Side-chain replacements in a minibinder against an Oligoflexus c-type cytochrome

The binder covers a mostly helical surface of a c-type cytochrome from Oligoflexus, where leucine, methionine, proline and tyrosine side chains lie among arginines and lysines. The target sequence may represent one domain of the protein. All structures and binding outcomes described here are computed predictions, not experimental measurements.

Target sequence: MKFFRVGFHSISLAALLASGNALSQDNGRGERTYKLCTYCHGEQGEGRQDLAAPAIAGLPEWYLKAQLTKFYEGVRGTHPRDLGGMRMRPMAKSLFTNQNDIEAVSKFVAALPRPKLEPTVKGRPIKGQTAYQVCISCHGENGQGNQALNAPPLAGSSDWYLLSQLHNFKAGIRAGDPAKDPTGATMRPMAALLSPESMLDVVSYINVLNQKQQQPKQ

Starting binder sequence: SKEELDKLEAKLNKLLEELLKFLDEFGDDMDDDELFEVKKEFMKTYAKLMKKYQKARNKIYGQ

Here is the predicted structure of the unmutated complex.
Amino acid sequence: MKFFRVGFHSISLAALLASGNALSQDNGRGERTYKLCTYCHGEQGEGRQDLAAPAIAGLPEWYLKAQLTKFYEGVRGTHPRDLGGMRMRPMAKSLFTNQNDIEAVSKFVAALPRPKLEPTVKGRPIKGQTAYQVCISCHGENGQGNQALNAPPLAGSSDWYLLSQLHNFKAGIRAGDPAKDPTGATMRPMAALLSPESMLDVVSYINVLNQKQQQPKQ
Amino acid sequence: SKEELDKLEAKLNKLLEELLKFLDEFGDDMDDDELFEVKKEFMKTYAKLMKKYQKARNKIYGQ
Repeated sequence: MKFFRVGFHSISLAALLASGNALSQDNGRGERTYKLCTYCHGEQGEGRQDLAAPAIAGLPEWYLKAQLTKFYEGVRGTHPRDLGGMRMRPMAKSLFTNQNDIEAVSKFVAALPRPKLEPTVKGRPIKGQTAYQVCISCHGENGQGNQALNAPPLAGSSDWYLLSQLHNFKAGIRAGDPAKDPTGATMRPMAALLSPESMLDVVSYINVLNQKQQQPKQ
Repeated sequence: SKEELDKLEAKLNKLLEELLKFLDEFGDDMDDDELFEVKKEFMKTYAKLMKKYQKARNKIYGQ
């Protein structure tokens, strides 16, 4: 154990350090907290399918903060069939000391470059484009999202994760109690419109939208 | 096997319980650096075990 006392001096000059130290602490806290996440989500937030950990780099800060808060508070990750969420909830409970850790790591991860993701879901993108028409009013024609509607971007997420979340919304595994998760509950009737085959198709179309965003300038 | 999968899941749950008990009992007596190192060692072990769990699960359920 490295506990020892060296306290021969009183600290009396706190006023001179306030503003500069606070800014420095915020910058370091997010990155340091994220080092704990890398074991599953990767060094650059690219995700690891073999660990069922989705890509999270470059998602909006507001969305990351909202989801981590939901895990921390037990809004997400309590349903026994939510296998990924049942892993994330105890991580959020054990790794974050308080809401400040959630805010700092959310800011850090949101600033990471969006990962280059390869499609893994196999569906029919043309049929998926038709199914996507009901998603546009909230998630945008290009899957860019809309914070005012609590609709995250869909492009830039792991396709296998999007598929699992559509299933979870439809089955009530995610946001099954609208009193506990009113913003997530909005997705349940939308997911209910999709058959399992249409879920594959719409996610395949979202992969098309994602590929367009990953392409460099013409 | 299914027996191996159940054993791996029990190990994951026990490892998490041990961390939570440790943090509950000793966490308030530790500074941020000490807490970070405990959590870091936990995550190294947990991720390795989780990878074994997911591999075993994929063999049984075809994914």

The binder has 63 residues and two helices. In the starting model, its second helix runs across target R32, K35, L36, Y39, L51, M91 and L95, while its first helix meets target P90 and S94. Each variant is made from, and compared with, the working design, meaning the best design up to that point. All replacements are in the binder.

K39F replaces a second-helix lysine that lies against target L36 and L95 and hydrogen bonds to the L95 backbone. It is predicted to lower affinity sharply and is discarded. The variant cannot be placed reliably on the target, so its contacts are unknown. A rigid ring with no hydrogen-bond donor may be a poor substitute for a flexible chain that can pass the leucines and end in a polar group.

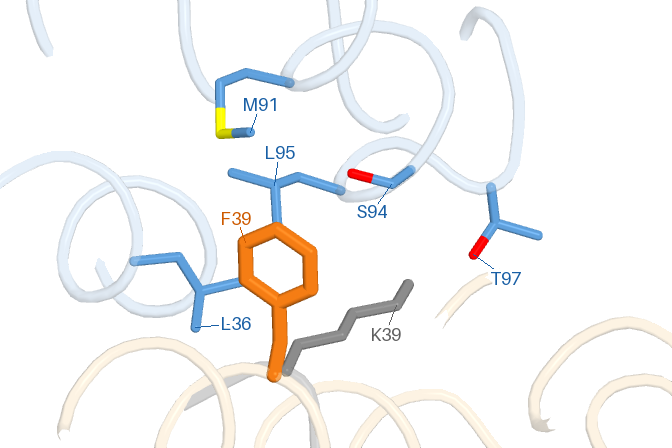
K39F laid onto the earlier pose near target L36, S94 and L95, with the old side chain gray, the new one orange and target residues blue. Only one of the repeated predictions is pictured each time, with dashes for its possible hydrogen bonds; the text follows the consensus of the predictions, so the two can differ.

A47G and Q54E alter the second helix, where the alanine touches target Y39 and the glutamine touches target D50 and L51. Together they are likely to be detrimental to binding, and neither is kept. No dependable bound arrangement emerges. Glycine may loosen the helix, and glutamate would put a negative charge near target D50, but the two effects cannot be separated.

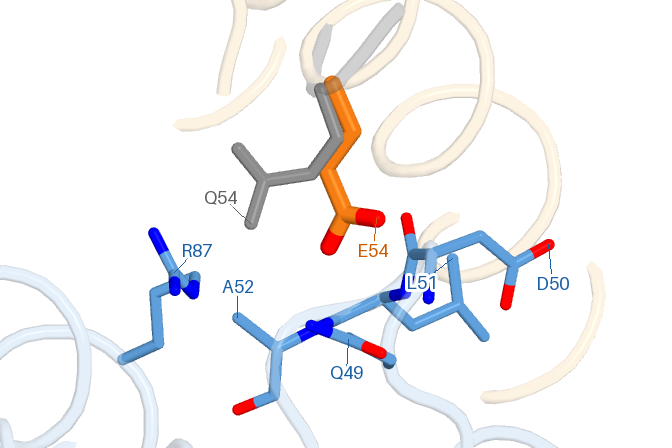
Q54E laid onto the earlier pose, with target D50, L51 and R87.

F36G removes a second-helix ring that rests on target R32, K35 and L36, and M50I replaces a methionine in contact with target L51 and R87. The modelled complex is much less stable, and the pair is dropped. The binder's position is again uncertain. Losing the ring would uncover a broad patch, while the shorter, branched isoleucine may lack methionine's reach; either could contribute.

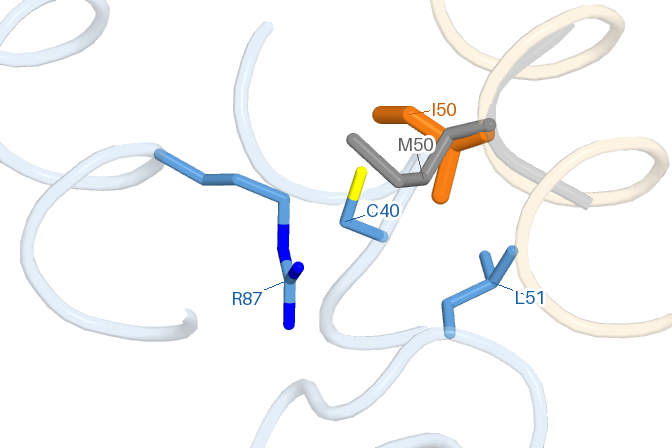
M50I laid onto the earlier pose, with target C40, L51 and R87.

L19H and D29G both fall in the first helix. The leucine only grazes target S94, and the aspartate has no persistent target contact. This variant is expected to surpass the working design in binding, and both replacements are carried forward. Binder H19 still only grazes target S94 and G29 makes no lasting contact, so the contacts do not explain the gain. Histidine may suit a serine neighbor, and glycine may ease the turn between the helices, but neither is tested alone.

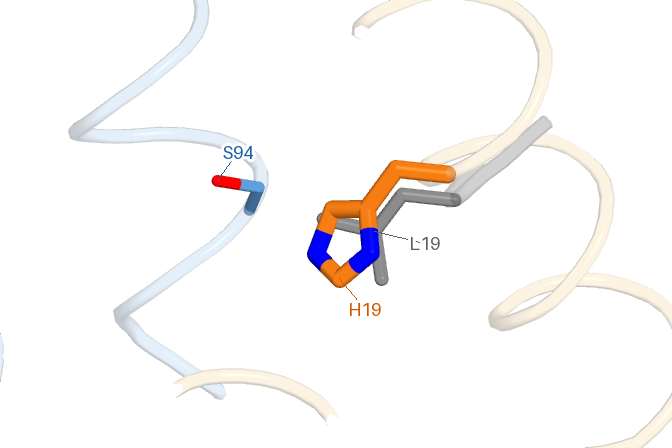
L19H beside target S94.

F42E and Y46R replace two aromatic residues of the second helix that both lie against target M91. Predicted affinity falls, and the variant is set aside. Binder E42 merely brushes target S94, and R46 brushes target P90 and M91. Contacts from binder L20 to target S94 and binder M50 to target L51 also disappear. Charged side chains probably cover this nonpolar patch less well than the rings do.

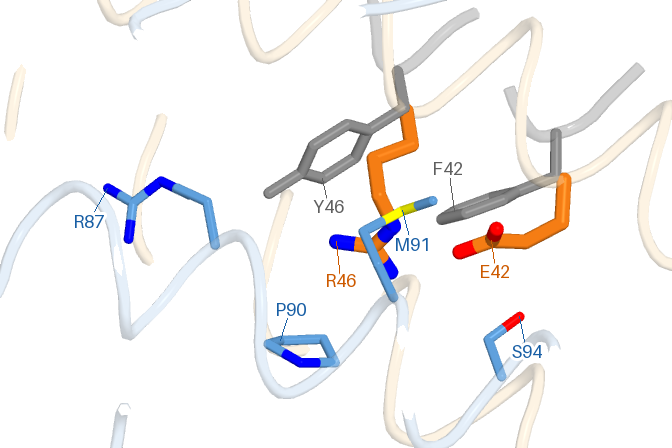
Y46R and F42E, with target R87, P90, M91 and S94.

E9D in the first helix and Y53R in the second replace residues that each have only a marginal contact with target R87. The pair is likely to be neutral for binding and is not adopted. Binder D9 has no persistent contact, R53 brings a positive charge close to target R87, and binder H19 gains a hydrogen bond to target S94. The repulsion and the new bond may offset each other, or both may matter little.

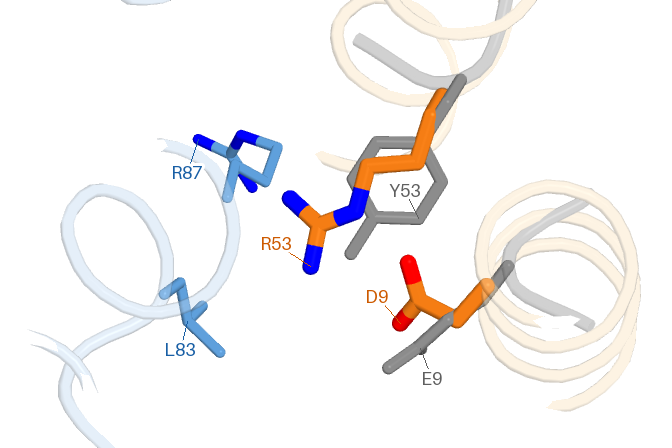
Y53R and E9D, with target L83 and R87.

K39L replaces the lysine that contacts target L36 and L95 and bonds to the L95 backbone, while Y46G removes a ring from target M91. The complex is predicted to be far less stable, and the working design is unchanged. The model gives no trustworthy placement. Leucine, like phenylalanine earlier, lacks a polar tip, but the missing tyrosine and a more flexible helix could equally account for the loss.

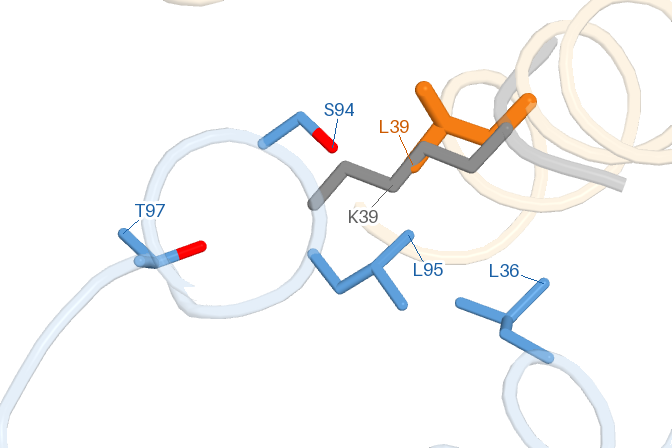
K39L laid onto the earlier pose, with target L36, S94, L95 and T97.

F36L, made alone, replaces the phenylalanine over target R32, K35 and L36. The variant is expected to fall far short of the working design in binding and is rejected. Its bound position is unresolved. Because leucine keeps the nonpolar character, the result suggests that this site needs the size or flat face of a ring, which can cover the long stems of arginine and lysine. The earlier variant containing F36G fits that reading.

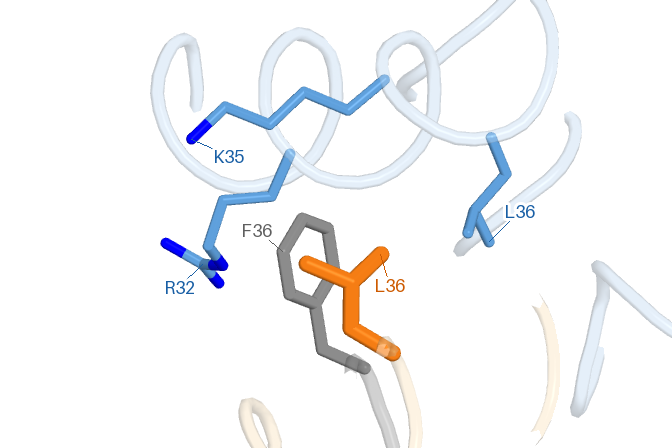
F36L, with target R32, K35 and L36.

R57N replaces an arginine late in the second helix that makes only glancing contact with target L83. Predicted affinity rises sharply, and this variant becomes the working design. Binder N57 lies against target L83 and hydrogen bonds to the backbone of target P80, and the whole binder shifts. Binder H19 bonds to target S94, L20 moves from target S94 to K93, and F42 gains target P90. Binder L23 loses its close contact with target S94, and K39 loses its bond to the target L95 backbone, so that bond is apparently dispensable. The short, neutral amide probably lets the helix settle against this arginine-bearing loop better than a long, positive side chain does.

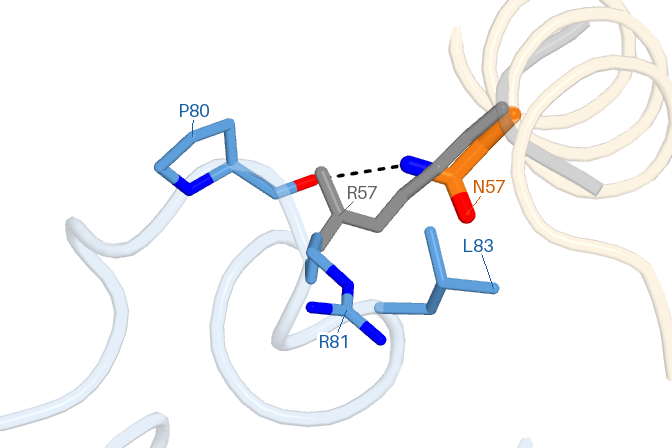
R57N with the old binder laid onto the new pose, beside target P80, R81 and L83.

E9I replaces a glutamate at the fringe of target P80 and M86, and M43I replaces a second-helix methionine lying on target Y39 and M91. The pair is likely to leave binding about the same and is not retained. Binder I9 stays at the same fringe, while I43 keeps target M91 and trades Y39 for L36. One nonpolar contact seems to substitute for another.

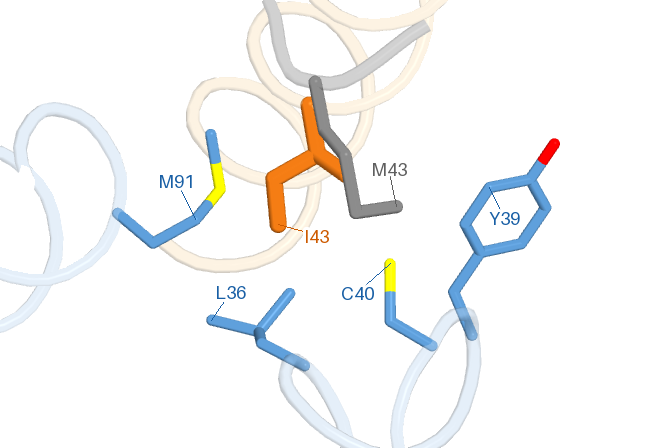
M43I, with target L36, Y39, C40 and M91.

E3A replaces a glutamate near the start of the first helix that has no steady contact with the target. The modelled complex is about equally stable, and the working design stands. Alanine makes no lasting contact either, as fits a position away from the interface.

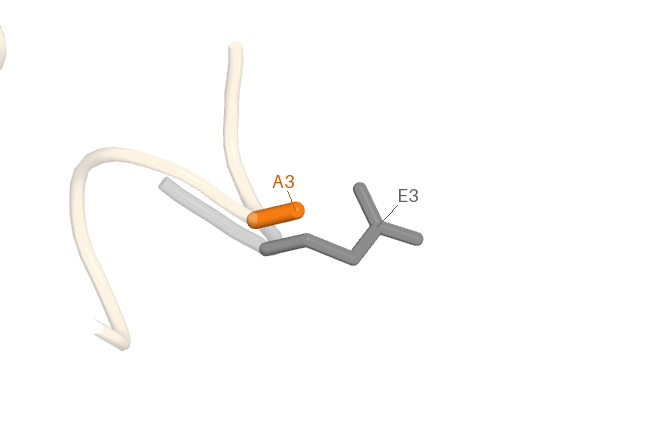
E3A, with no target residue close enough to be drawn.

N58G replaces a second-helix asparagine that only skims target L83. The variant is expected to bind far more weakly than the working design and is discarded. Binder G58 has no persistent contact, and changes appear elsewhere. Binder F42 loses target P90 and S94, and binder Y46 loses a hydrogen bond to the backbone of target M86. New contacts from binder L20, M43 and K44 to target S94, L95 and Y39, respectively, evidently do not compensate. Glycine may weaken the helix beside binder N57 and so disturb how it sits.

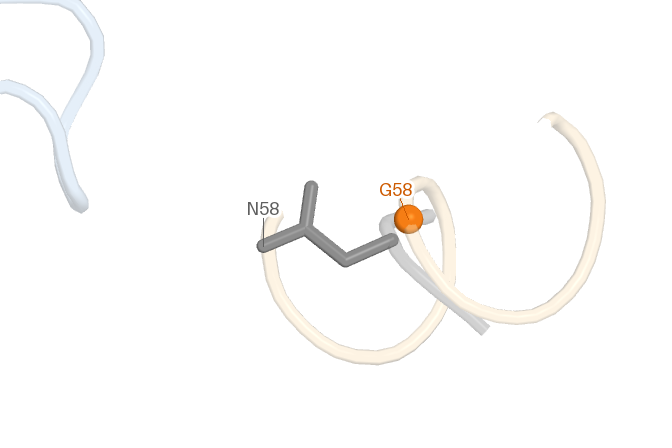
N58G with the old binder laid onto the new pose and no target residue close enough to be drawn.

L12F and L23I replace first-helix leucines that lightly touch target M86 and S94, respectively. Predicted affinity drops steeply, and neither is kept. Binder F12 meets target R87, I23 has no lasting contact, and the binder shifts. Binder E9 gains a salt bridge to target R87, while K39 regains its backbone bond to target L95 and M43 also reaches that residue. However, binder L20, F42 and Y46 lose their links to target K93, P90 and the M86 backbone, respectively. The latter two links also vanish with N58G, which suggests that they mark the more favorable placement.

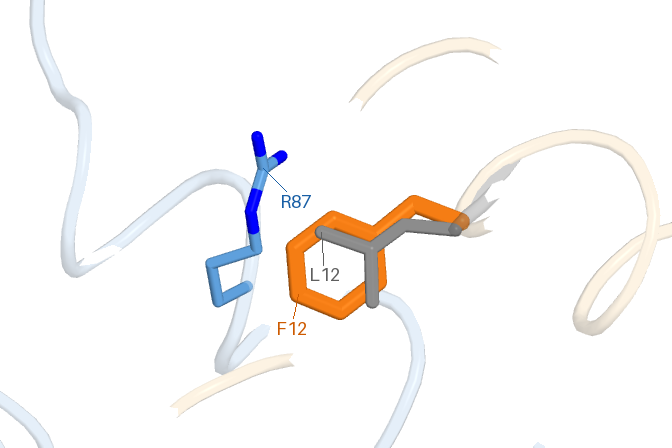
L12F with the old binder laid onto the new pose, beside target R87.

K39R replaces the lysine now lying against target L36, S94 and L95, and K44F replaces a second-helix lysine with no steady target contact in this pose. The pair is likely to be beneficial for binding, and both enter the working design. Binder R39 keeps all three neighbors and adds a hydrogen bond to the backbone of target S94, while F44 rests against target Y39. Arginine preserves the long stem and polar tip that phenylalanine and leucine lack at position 39, and the new ring adds nonpolar contact. Either replacement, or both, could supply the gain.

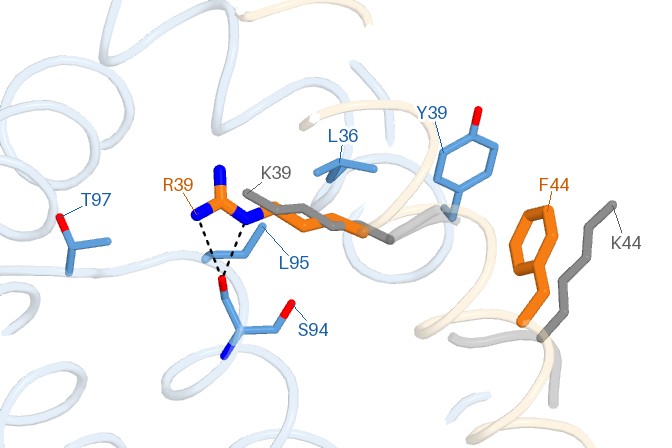
K39R and K44F, with target L36, Y39, S94 and L95.

L16K replaces a first-helix leucine resting on target P90 and K93, and N57H replaces the asparagine that touches target L83 and bonds to the P80 backbone. The complex is predicted to be much less stable, and the variant is dropped. Binder K16 still touches target P90 but brings a like charge near target R89, while H57 keeps target L83 without the hydrogen bond. Binder L23 gains close contact with target S94 as H19 loses it. Repulsion and the lost bond are both plausible causes.

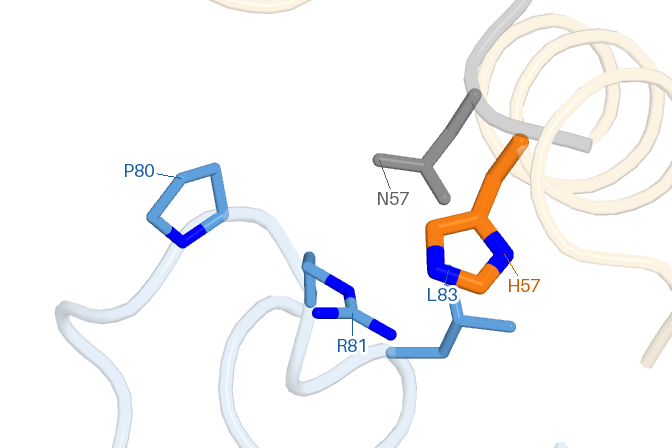
N57H, with target P80, R81 and L83.

The best design overall carries L19H, D29G, K39R, K44F and R57N. It is predicted to bind far better than the starting design, and its interface is modelled with confidence.

Final binder sequence: SKEELDKLEAKLNKLLEEHLKFLDEFGDGMDDDELFEVRKEFMFTYAKLMKKYQKANNKIYGQ

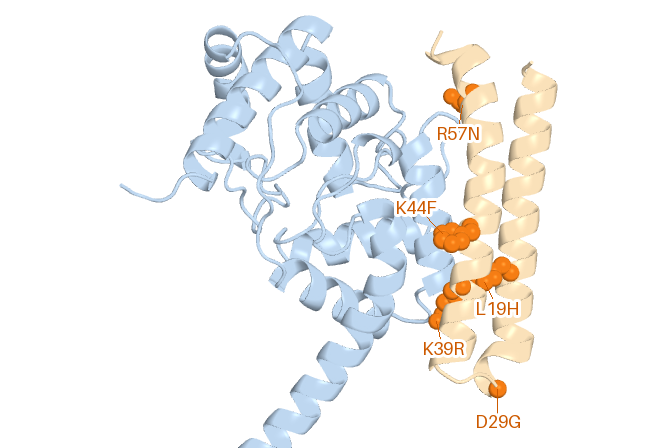
The final complex, with the target pale blue, the binder pale orange and side chains that differ from the start shown as orange spheres.

The predictions favor a nonpolar center anchored by polar contacts. At one end, they favor an aromatic ring at binder position 36, over target K35 and L36, and a long chain with a positive tip at position 39, beside target S94 and L95. Binder D33 forms a salt bridge with target R32, though it is never varied. In the center, rings at binder positions 42 and 46 cover target P90 and M91, position 43 appears to accept methionine or isoleucine, and binder F44 and K40 meet target Y39. At the other end, binder M50, Y53 and Q54 gather around target L83, and the clearest single gain comes from a short amide at position 57 that bonds to the target P80 backbone. On the first helix, the favored design has leucines at 16 and 20 against target P90 and K93, and histidine at 19 beside target S94.

The predictions argue against shrinking binder F36, placing phenylalanine at 39 or placing glycine at 58. With less certainty, because the replacements come in pairs, they also disfavor other glycines within the second helix, charges over target M91, a positive charge near target R89, and changes to binder L12 and L23 that shift the binder on its target.